Client: My target is a UBP-type zinc finger domain-containing protein from the Terrabacteria group: MPELLEVSEEQARAAYEKGCEECIKIGGQWVHLRMCLVCGKIGCCDSSPMTHATKHFQETSHAFERSLEPGETWKWNYETEEFLE

The starting nanobody is: EVQLLESGGGEVQPGGSLRLSCAASGFTFSISFMSWYRQAPGKQREWVSTIARGGSTLYAESVKGRFTISRDNAKNTLYLQMSSLRAEDTAVYYCATATKDGGHPYDLGYLYWGQGTLVTVKP

In silico complex, binder last:
Amino acid sequence: MPELLEVSEEQARAAYEKGCEECIKIGGQWVHLRMCLVCGKIGCCDSSPMTHATKHFQETSHAFERSLEPGETWKWNYETEEFLE
Amino acid sequence: EVQLLESGGGEVQPGGSLRLSCAASGFTFSISFMSWYRQAPGKQREWVSTIARGGSTLYAESVKGRFTISRDNAKNTLYLQMSSLRAEDTAVYYCATATKDGGHPYDLGYLYWGQGTLVTVKP
Repeated sequence: MPELLEVSEEQARAAYEKGCEECIKIGGQWVHLRMCLVCGKIGCCDSSPMTHATKHFQETSHAFERSLEPGETWKWNYETEEFLE
Repeated sequence: EVQLLESGGGEVQPGGSLRLSCAASGFTFSISFMSWYRQAPGKQREWVSTIARGGSTLYAESVKGRFTISRDNAKNTLYLQMSSLRAEDTAVYYCATATKDGGHPYDLGYLYWGQGTLVTVKP
């Protein structure tokens, strides 16, 4: 099993400022941001038009993400479909 | 037709408890993410809690430890057990369908809102 990244709140804030990597490439917009805890890729949530975080899981099998939204620390496991705190 | 019918609201003293129910029909409840939202007078609707189709739960920080979301897939019913109620919990409470990102009203998943049930916490 890949070891999950440990992300400090300072690192999460910095990542939030970067935005969704794939949306930036296409000039798209996101609603909320997520970070893959396997590789650090920043993607957009399922409420966003392009759903890049879920696409990243589908393409890579990296099953773990966290919210990057200010004040949120929850994580999601795509394989078990469970929230983690 | 999708229907979400909230009930169980009422007036309660600070520190009191209420249990809200949401009867659901018109969709496959058992595979849906379900959420509670609330809207106080003059404020935007805010997310309260979400339960995943498999039963995993997530809560807004303001209600953690005081509210418990649950579901009964056999009865197509969503619940919110509220305890240690405070004046700031006064709001109309809505159940909704959701995705795992159910803390945002612009979720691309299927969303339907009922008429809501009023919870008033008296001073």

How does it sit?

Consultant: Every structure and outcome here is computed, not measured. Numbering runs sequentially along each chain, without an antibody scheme.

The binder's Phe33 in CDR1 and Thr50, Ala52 and Leu58 in CDR2 cover an aromatic target patch of Trp74, Trp76 and Phe83. Binder Arg53 and framework Lys64 form salt bridges with target Glu81 and Glu85, while CDR3's Asp101 pairs with target Arg34. This is our first template, the design each variant builds on and is compared with.

Client: Binder Ser56 in CDR2 touches target Glu82 and hydrogen-bonds to Phe83's backbone; binder Asp107 in CDR3 grazes target Asp46 and Ser47. S56G/D107S: keep or toss, binding-wise?

Consultant: Toss; predicted binding worsens sharply, with no reliable pose. Glycine may make CDR2 too flexible, though the two swaps can't be separated.

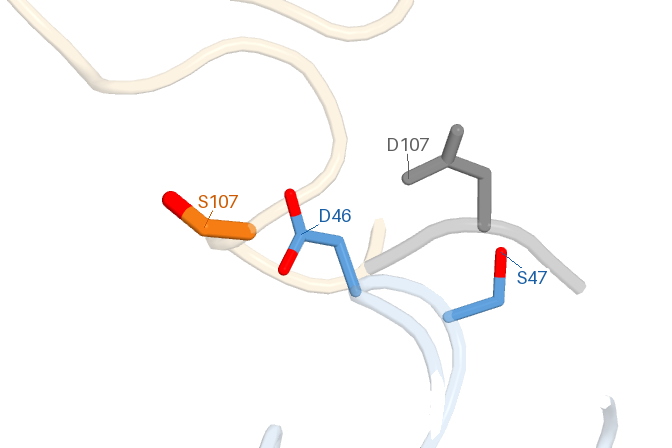
D107S overlaid on the template pose near target Asp46 and Ser47, with the old side chain gray, the new orange and the target blue. Throughout, dashed lines are the polar contacts of just the one model drawn; only those that persist from model to model count as bonds in the text.

Client: Binder Phe33 rests on target Trp76, while binder Asp107 is peripheral and Leu108 has no steady contact. Should I expect F33L/D107E/L108G to boost binding?

Consultant: No, expect a steep decline, without a trustworthy placement. Losing an aromatic ring against the tryptophan is one plausible cause.

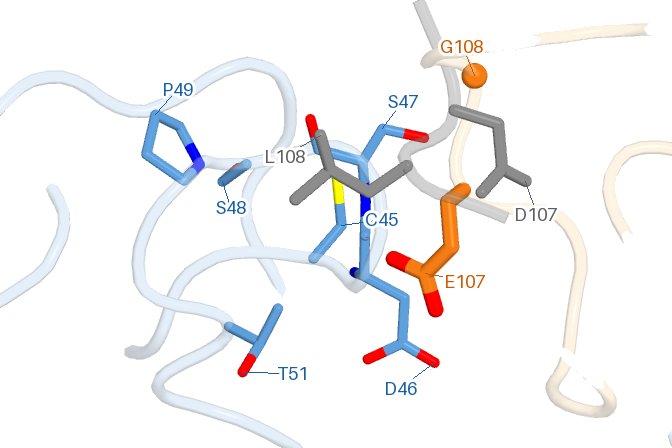
D107E/L108G overlaid on the template pose near target Asp46, Ser47 and Pro49.

Client: S56P/Y106R replaces that hydrogen-bonding serine and binder Tyr106, which has no steady partner. Good idea or bad idea for binding?

Consultant: Bad idea; predicted binding plummets and the pose becomes uncertain. Proline lacks both a hydroxyl and a backbone NH, and may distort CDR2.

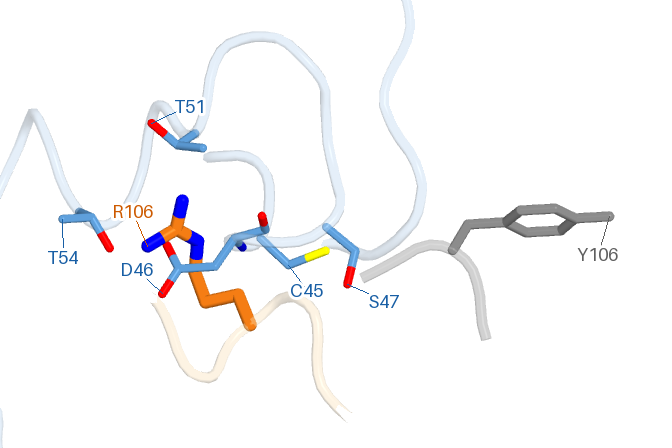
Y106R overlaid on the template pose near target Cys45, Asp46 and Ser47.

Client: Binder Leu58 lies against target Trp74 and Phe83, while binder Tyr106 is free. In the model, does L58W/Y106F tighten or loosen the complex?

Consultant: It greatly loosens the modelled complex, leaving no dependable contacts. Tryptophan may be too bulky beside those rings.

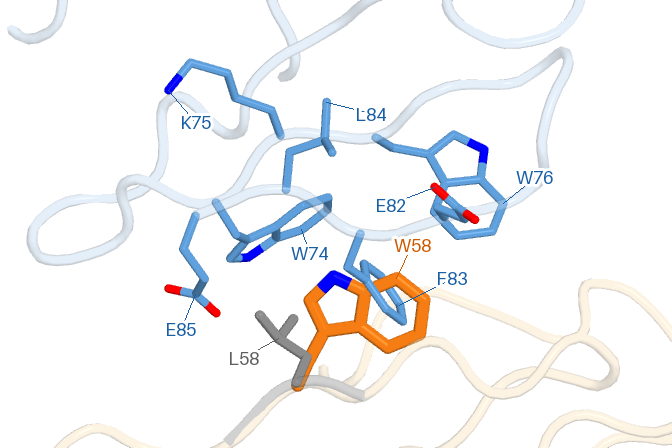
L58W overlaid on the template pose near target Trp74 and Phe83.

Client: S56K/L108H changes the serine bonded to target Phe83 and the unengaged binder Leu108. Keep or toss?

Consultant: Toss; computed binding is far worse, with no settled pose. Lysine might seem suited to nearby target Glu82, but serine's small size and hydroxyl may matter more than charge.

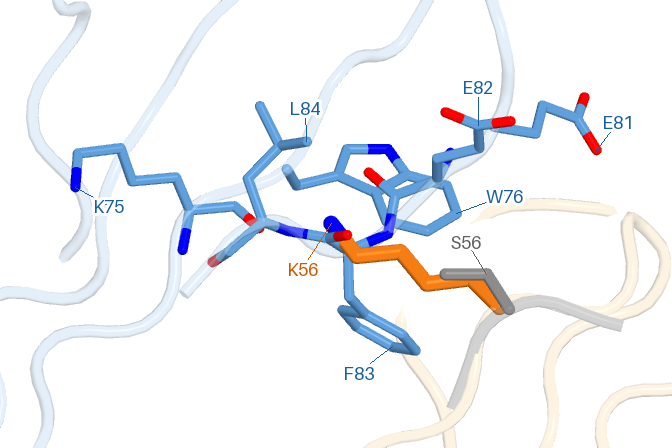
S56K overlaid on the template pose near target Glu82 and Phe83.

Client: Binder Arg53 pairs with target Glu81. Binder Lys100 pairs with target Asp46 and Glu65 and touches Trp76, Tyr78 and Phe83. Should I expect a boost from R53K/K100V/L108S, which also replaces the free leucine?

Consultant: No, expect a large decline and no credible pose. Valine can't form the salt bridges this template uses, and lysine has less reach than arginine; either could contribute.

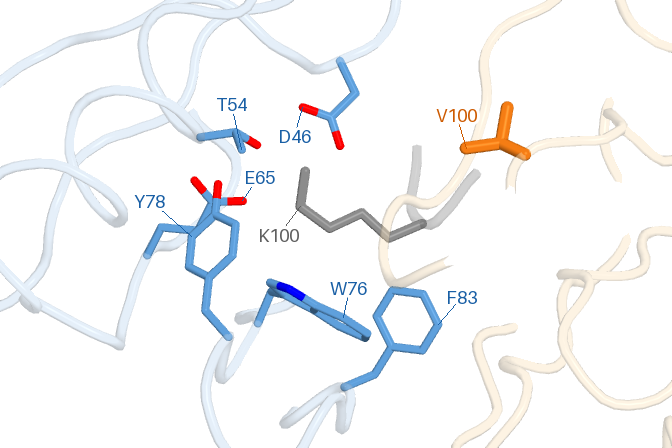
K100V overlaid on the template pose near target Asp46, Glu65 and Trp76.

Client: Neither Gly54 in the binder's CDR2 nor Gly102 in its CDR3 makes steady contact. G54R/G102I: good idea or bad?

Consultant: Good idea; predicted affinity rises, and this becomes the template. Arg54 lies against target Glu81, and Ile102 meets target Trp74, Trp76 and Phe83. The pose shifts, with binder Asp101 gaining packing against target Asp46 and hydrogen bonds to Ser47. Covering the aromatic patch with a hydrophobic side chain probably helps, though neither swap is isolated.

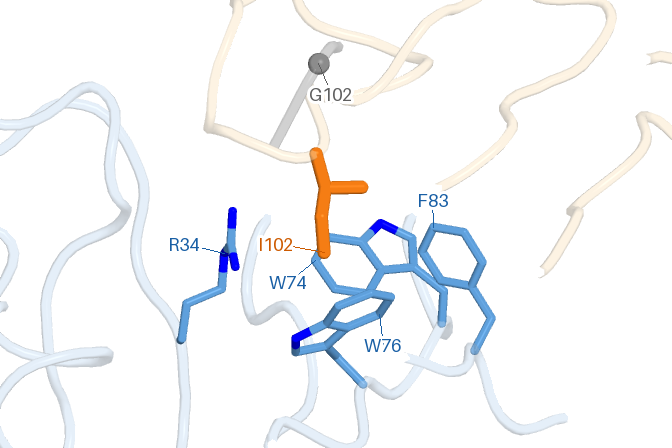
G102I beside target Arg34, Trp74, Trp76 and Phe83.

Client: Binder Ser32 has no steady partner, Ala52 touches target Trp76, and binder Ile102 covers that patch. Does S32N/A52G/I102G tighten or loosen the complex?

Consultant: The modelled complex loosens drastically and has no clear arrangement. Both glycines remove carbon that met target Trp76, a likely cost. The start also has glycine at 102, so that swap alone may not explain it.

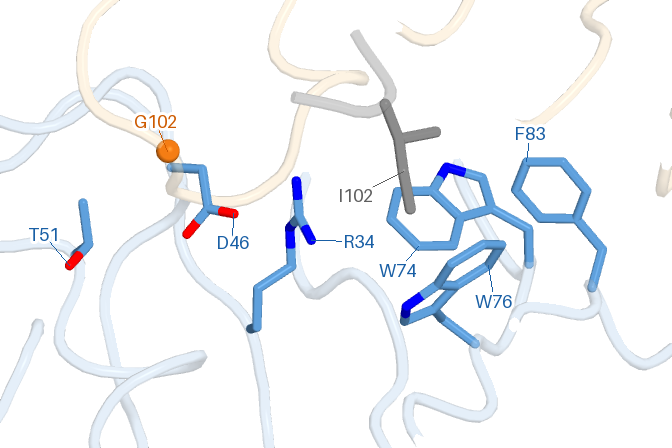
I102G overlaid on the template pose near target Trp74, Trp76 and Phe83.

Client: Binder Arg53 pairs with target Glu81; binder Ser56 bonds to target Phe83, which binder Thr57 only brushes. R53Y/S56Y/T57I: keep or toss?

Consultant: Toss; predicted binding is much worse, and the placement is unreliable. Losing a salt bridge while crowding the target's strand could explain it.

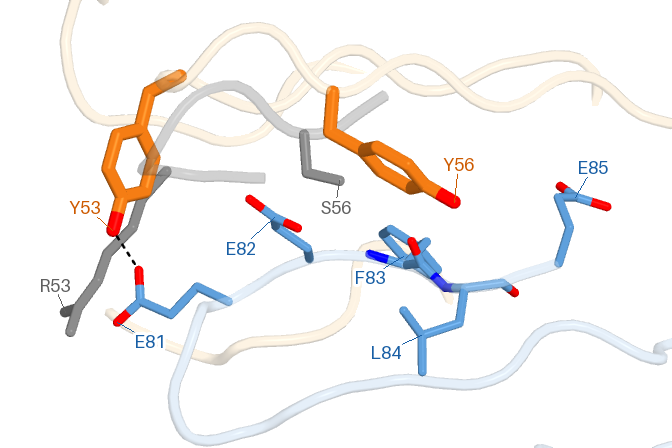
R53Y/S56Y beside target Glu81, Glu82 and Phe83.

Client: Binder Arg54 touches target Glu81, and binder Leu58 touches target Trp74 and Phe83. Should I expect R54Y/L58W to boost binding?

Consultant: No, expect a severe decline, without a convincing pose. Both variants carrying L58W fare badly, which casts suspicion on its bulk without proving it responsible.

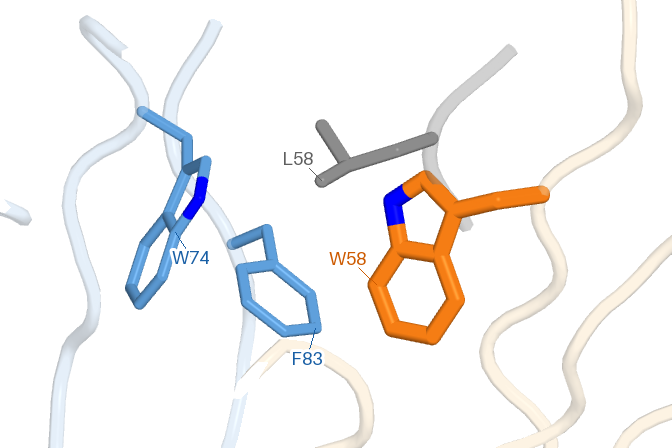
L58W beside target Trp74 and Phe83.

Client: Binder Ala52 and Ser56 still meet target Trp76 and Phe83, and binder Asp107 now hydrogen-bonds to target His32. A52F/S56Y/D107T: good idea or bad?

Consultant: Bad idea; computed binding drops steeply, and no pose is trustworthy. Two large rings probably don't fit where small residues sit, and the histidine bond may suffer too.

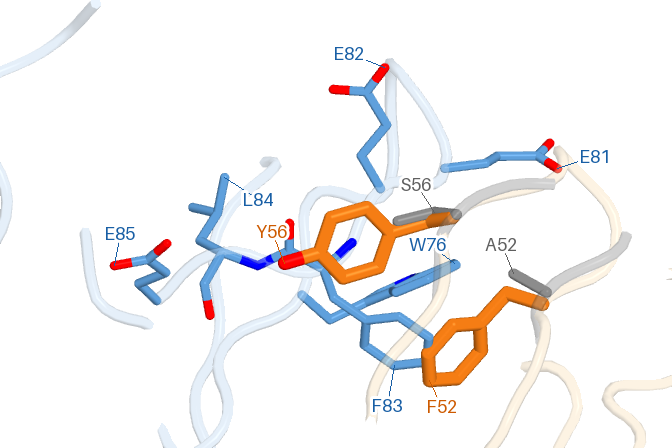
A52F/S56Y overlaid on the template pose near target Trp76, Glu82 and Phe83.

Client: Binder Gly103 skims target Trp74, and binder Tyr110 leans on target Val31 and His32. Does G103S/Y110L tighten or loosen the complex?

Consultant: Neither; modelled binding is about the same, so the template stays. Ser103 finds no steady partner, and Leu110 keeps only target Val31. Binder His104 loses its hydrogen bond to target His32, while binder Tyr106 gains contact with target Pro70. These changes may offset each other.

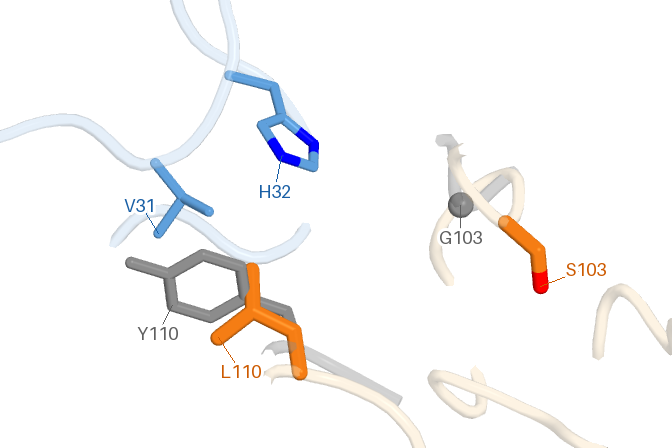
G103S/Y110L with target Val31 and His32.

Client: Binder Thr50 and Ser56 both meet target Phe83, and binder Tyr106 now lies along target Gly71 and Glu72. T50S/S56N/Y106A: keep or toss?

Consultant: Toss; predicted binding is far worse, and the binder can't be placed with confidence. The swaps remove a methyl group near target Phe83 and a ring from against the target's loop, while enlarging position 56. Any of these could hurt, though every variant so far that replaces binder Ser56 fares poorly.

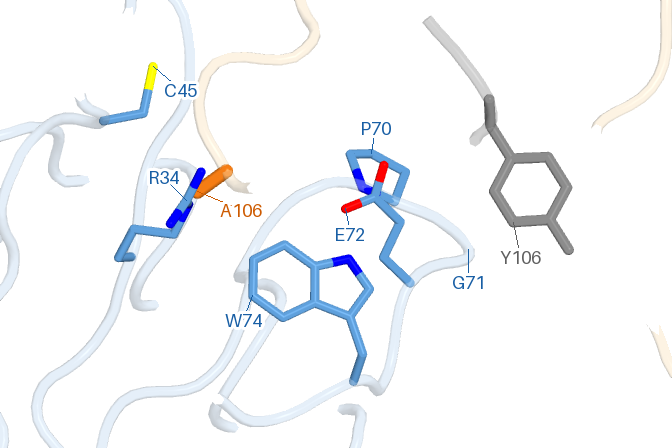
Y106A overlaid on the template pose near target Pro70, Gly71 and Glu72.

Client: Binder His104 hydrogen-bonds to target His32 and Glu72 and touches Glu69; binder Pro105 just reaches target Glu72 and Trp74. Should I expect H104S/P105L to boost binding?

Consultant: Yes, a boost is predicted, and both swaps join the template. Ser104 still touches target His32 and Glu69 and bonds to Glu72. Binder Leu105 nestles against target Glu72 and Trp74, its backbone bonding to that glutamate, and binder Gly103 gains a backbone bond to target Arg34. Replacing proline frees a backbone NH, which may help, as may the smaller serine.

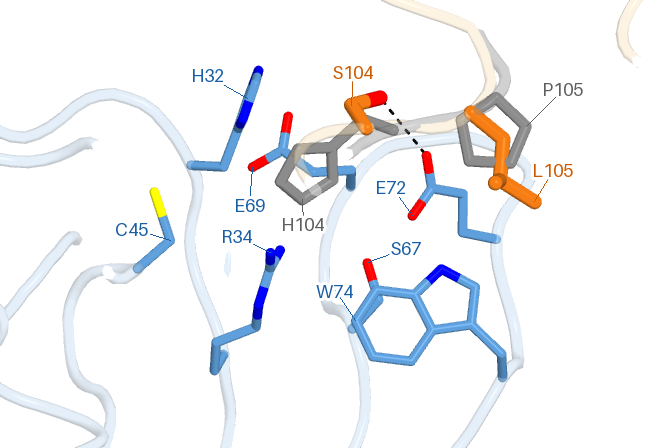
H104S/P105L beside target His32, Glu69, Glu72 and Trp74.

Client: Binder Arg54 now forms a salt bridge with target Glu81, binder Lys100 only brushes target Asp46, and binder Leu105 meets target Glu72 and Trp74. R54Y/K100H/L105K: good idea or bad?

Consultant: Good idea; computed affinity rises, and all three swaps carry forward. Binder His100 sits against target Asp46 and hydrogen-bonds to its backbone. Binder Tyr54 still touches target Glu81, without the salt bridge, and binder Lys105 keeps the backbone bond to target Glu72 but leaves Trp74. Elsewhere, binder Ala52 loses touch with target Phe83, and binder Asp101 comes close to the like-charged target Asp46.

Lys100 has already lost its salt bridges in this pose, so histidine may add a bond at little cost, and lysine at 105 may suit the acidic loop. No single swap can be credited. Since R54Y is tolerated here, L58W looks the likelier problem in their earlier pairing.

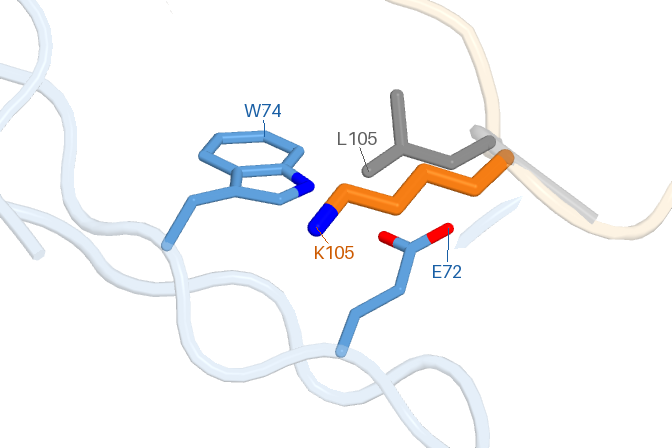
L105K beside target Glu72 and Trp74.

Client: Binder Leu58 touches target Trp74, Phe83 and Glu85. Binder Asp101 pairs with target Arg34, touches Cys45, and hydrogen-bonds to Asp46's backbone and to Ser47. Does L58Y/D101I tighten or loosen the complex?

Consultant: It loosens the modelled complex severely, with no dependable pose, so the template stays. Isoleucine's side chain can make none of those polar bonds, and tyrosine again puts a large ring at 58. Either or both may be responsible.

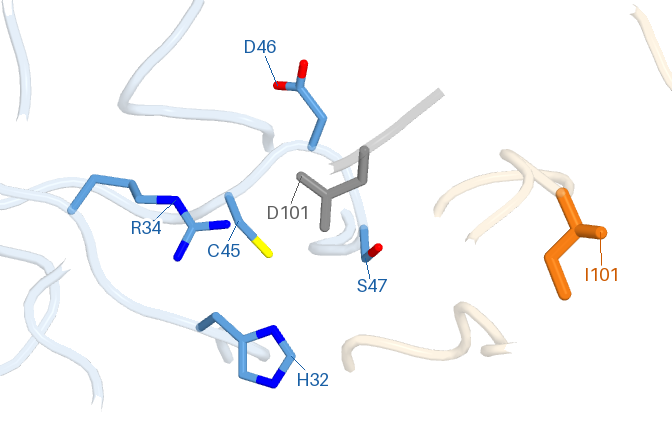
D101I overlaid on the template pose near target Arg34, Cys45, Asp46 and Ser47.

Client: Which design ranks best overall?

Consultant: The one differing from the start by G54Y/K100H/G102I/H104S/P105K. Its predicted binding is far better than the start's, and its interface is modelled with confidence: EVQLLESGGGEVQPGGSLRLSCAASGFTFSISFMSWYRQAPGKQREWVSTIARYGSTLYAESVKGRFTISRDNAKNTLYLQMSSLRAEDTAVYYCATATHDIGSKYDLGYLYWGQGTLVTVKP

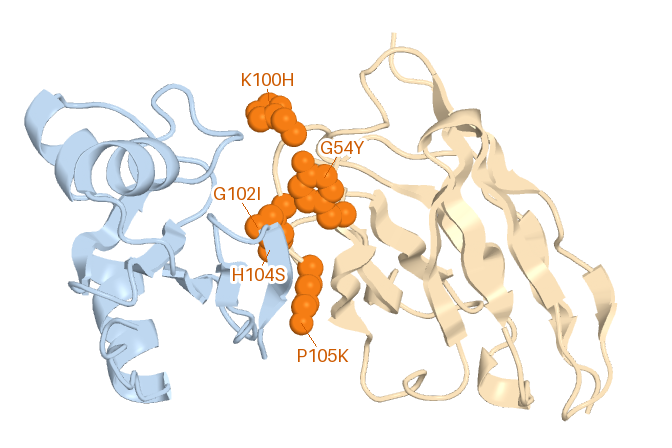
The whole final complex, with the target pale blue, the binder pale orange and the side chains that differ from the start as orange spheres.

Client: So what does this target want from a binder?

Consultant: The predictions favor a close-fitting hydrophobic cover over target Trp74, Trp76 and Phe83. The binder supplies it with an aromatic Phe33, small Thr50 and Ala52, and aliphatic Leu58 and Ile102. Alongside, they favor binder Ser56 bonding to target Phe83's backbone, and positive Arg53 and Lys64 facing target Glu81 and Glu85.

In CDR3, they favor an acidic Asp101 between target Arg34 and the loop from Cys45 to Ser47, with binder His100 bonding next to it. Serine at 104 and a non-proline residue at 105 offer hydrogen bonds to target Glu72. Binder Tyr106 lies along that same loop, while binder Asp107 and Tyr110 meet target His32.

They disfavor large rings at binder positions 52, 56 and 58, every tested replacement of Ser56, glycines against the aromatic patch, and a hydrophobic residue at 101. Because the swaps always come in groups, each of these preferences is an inference.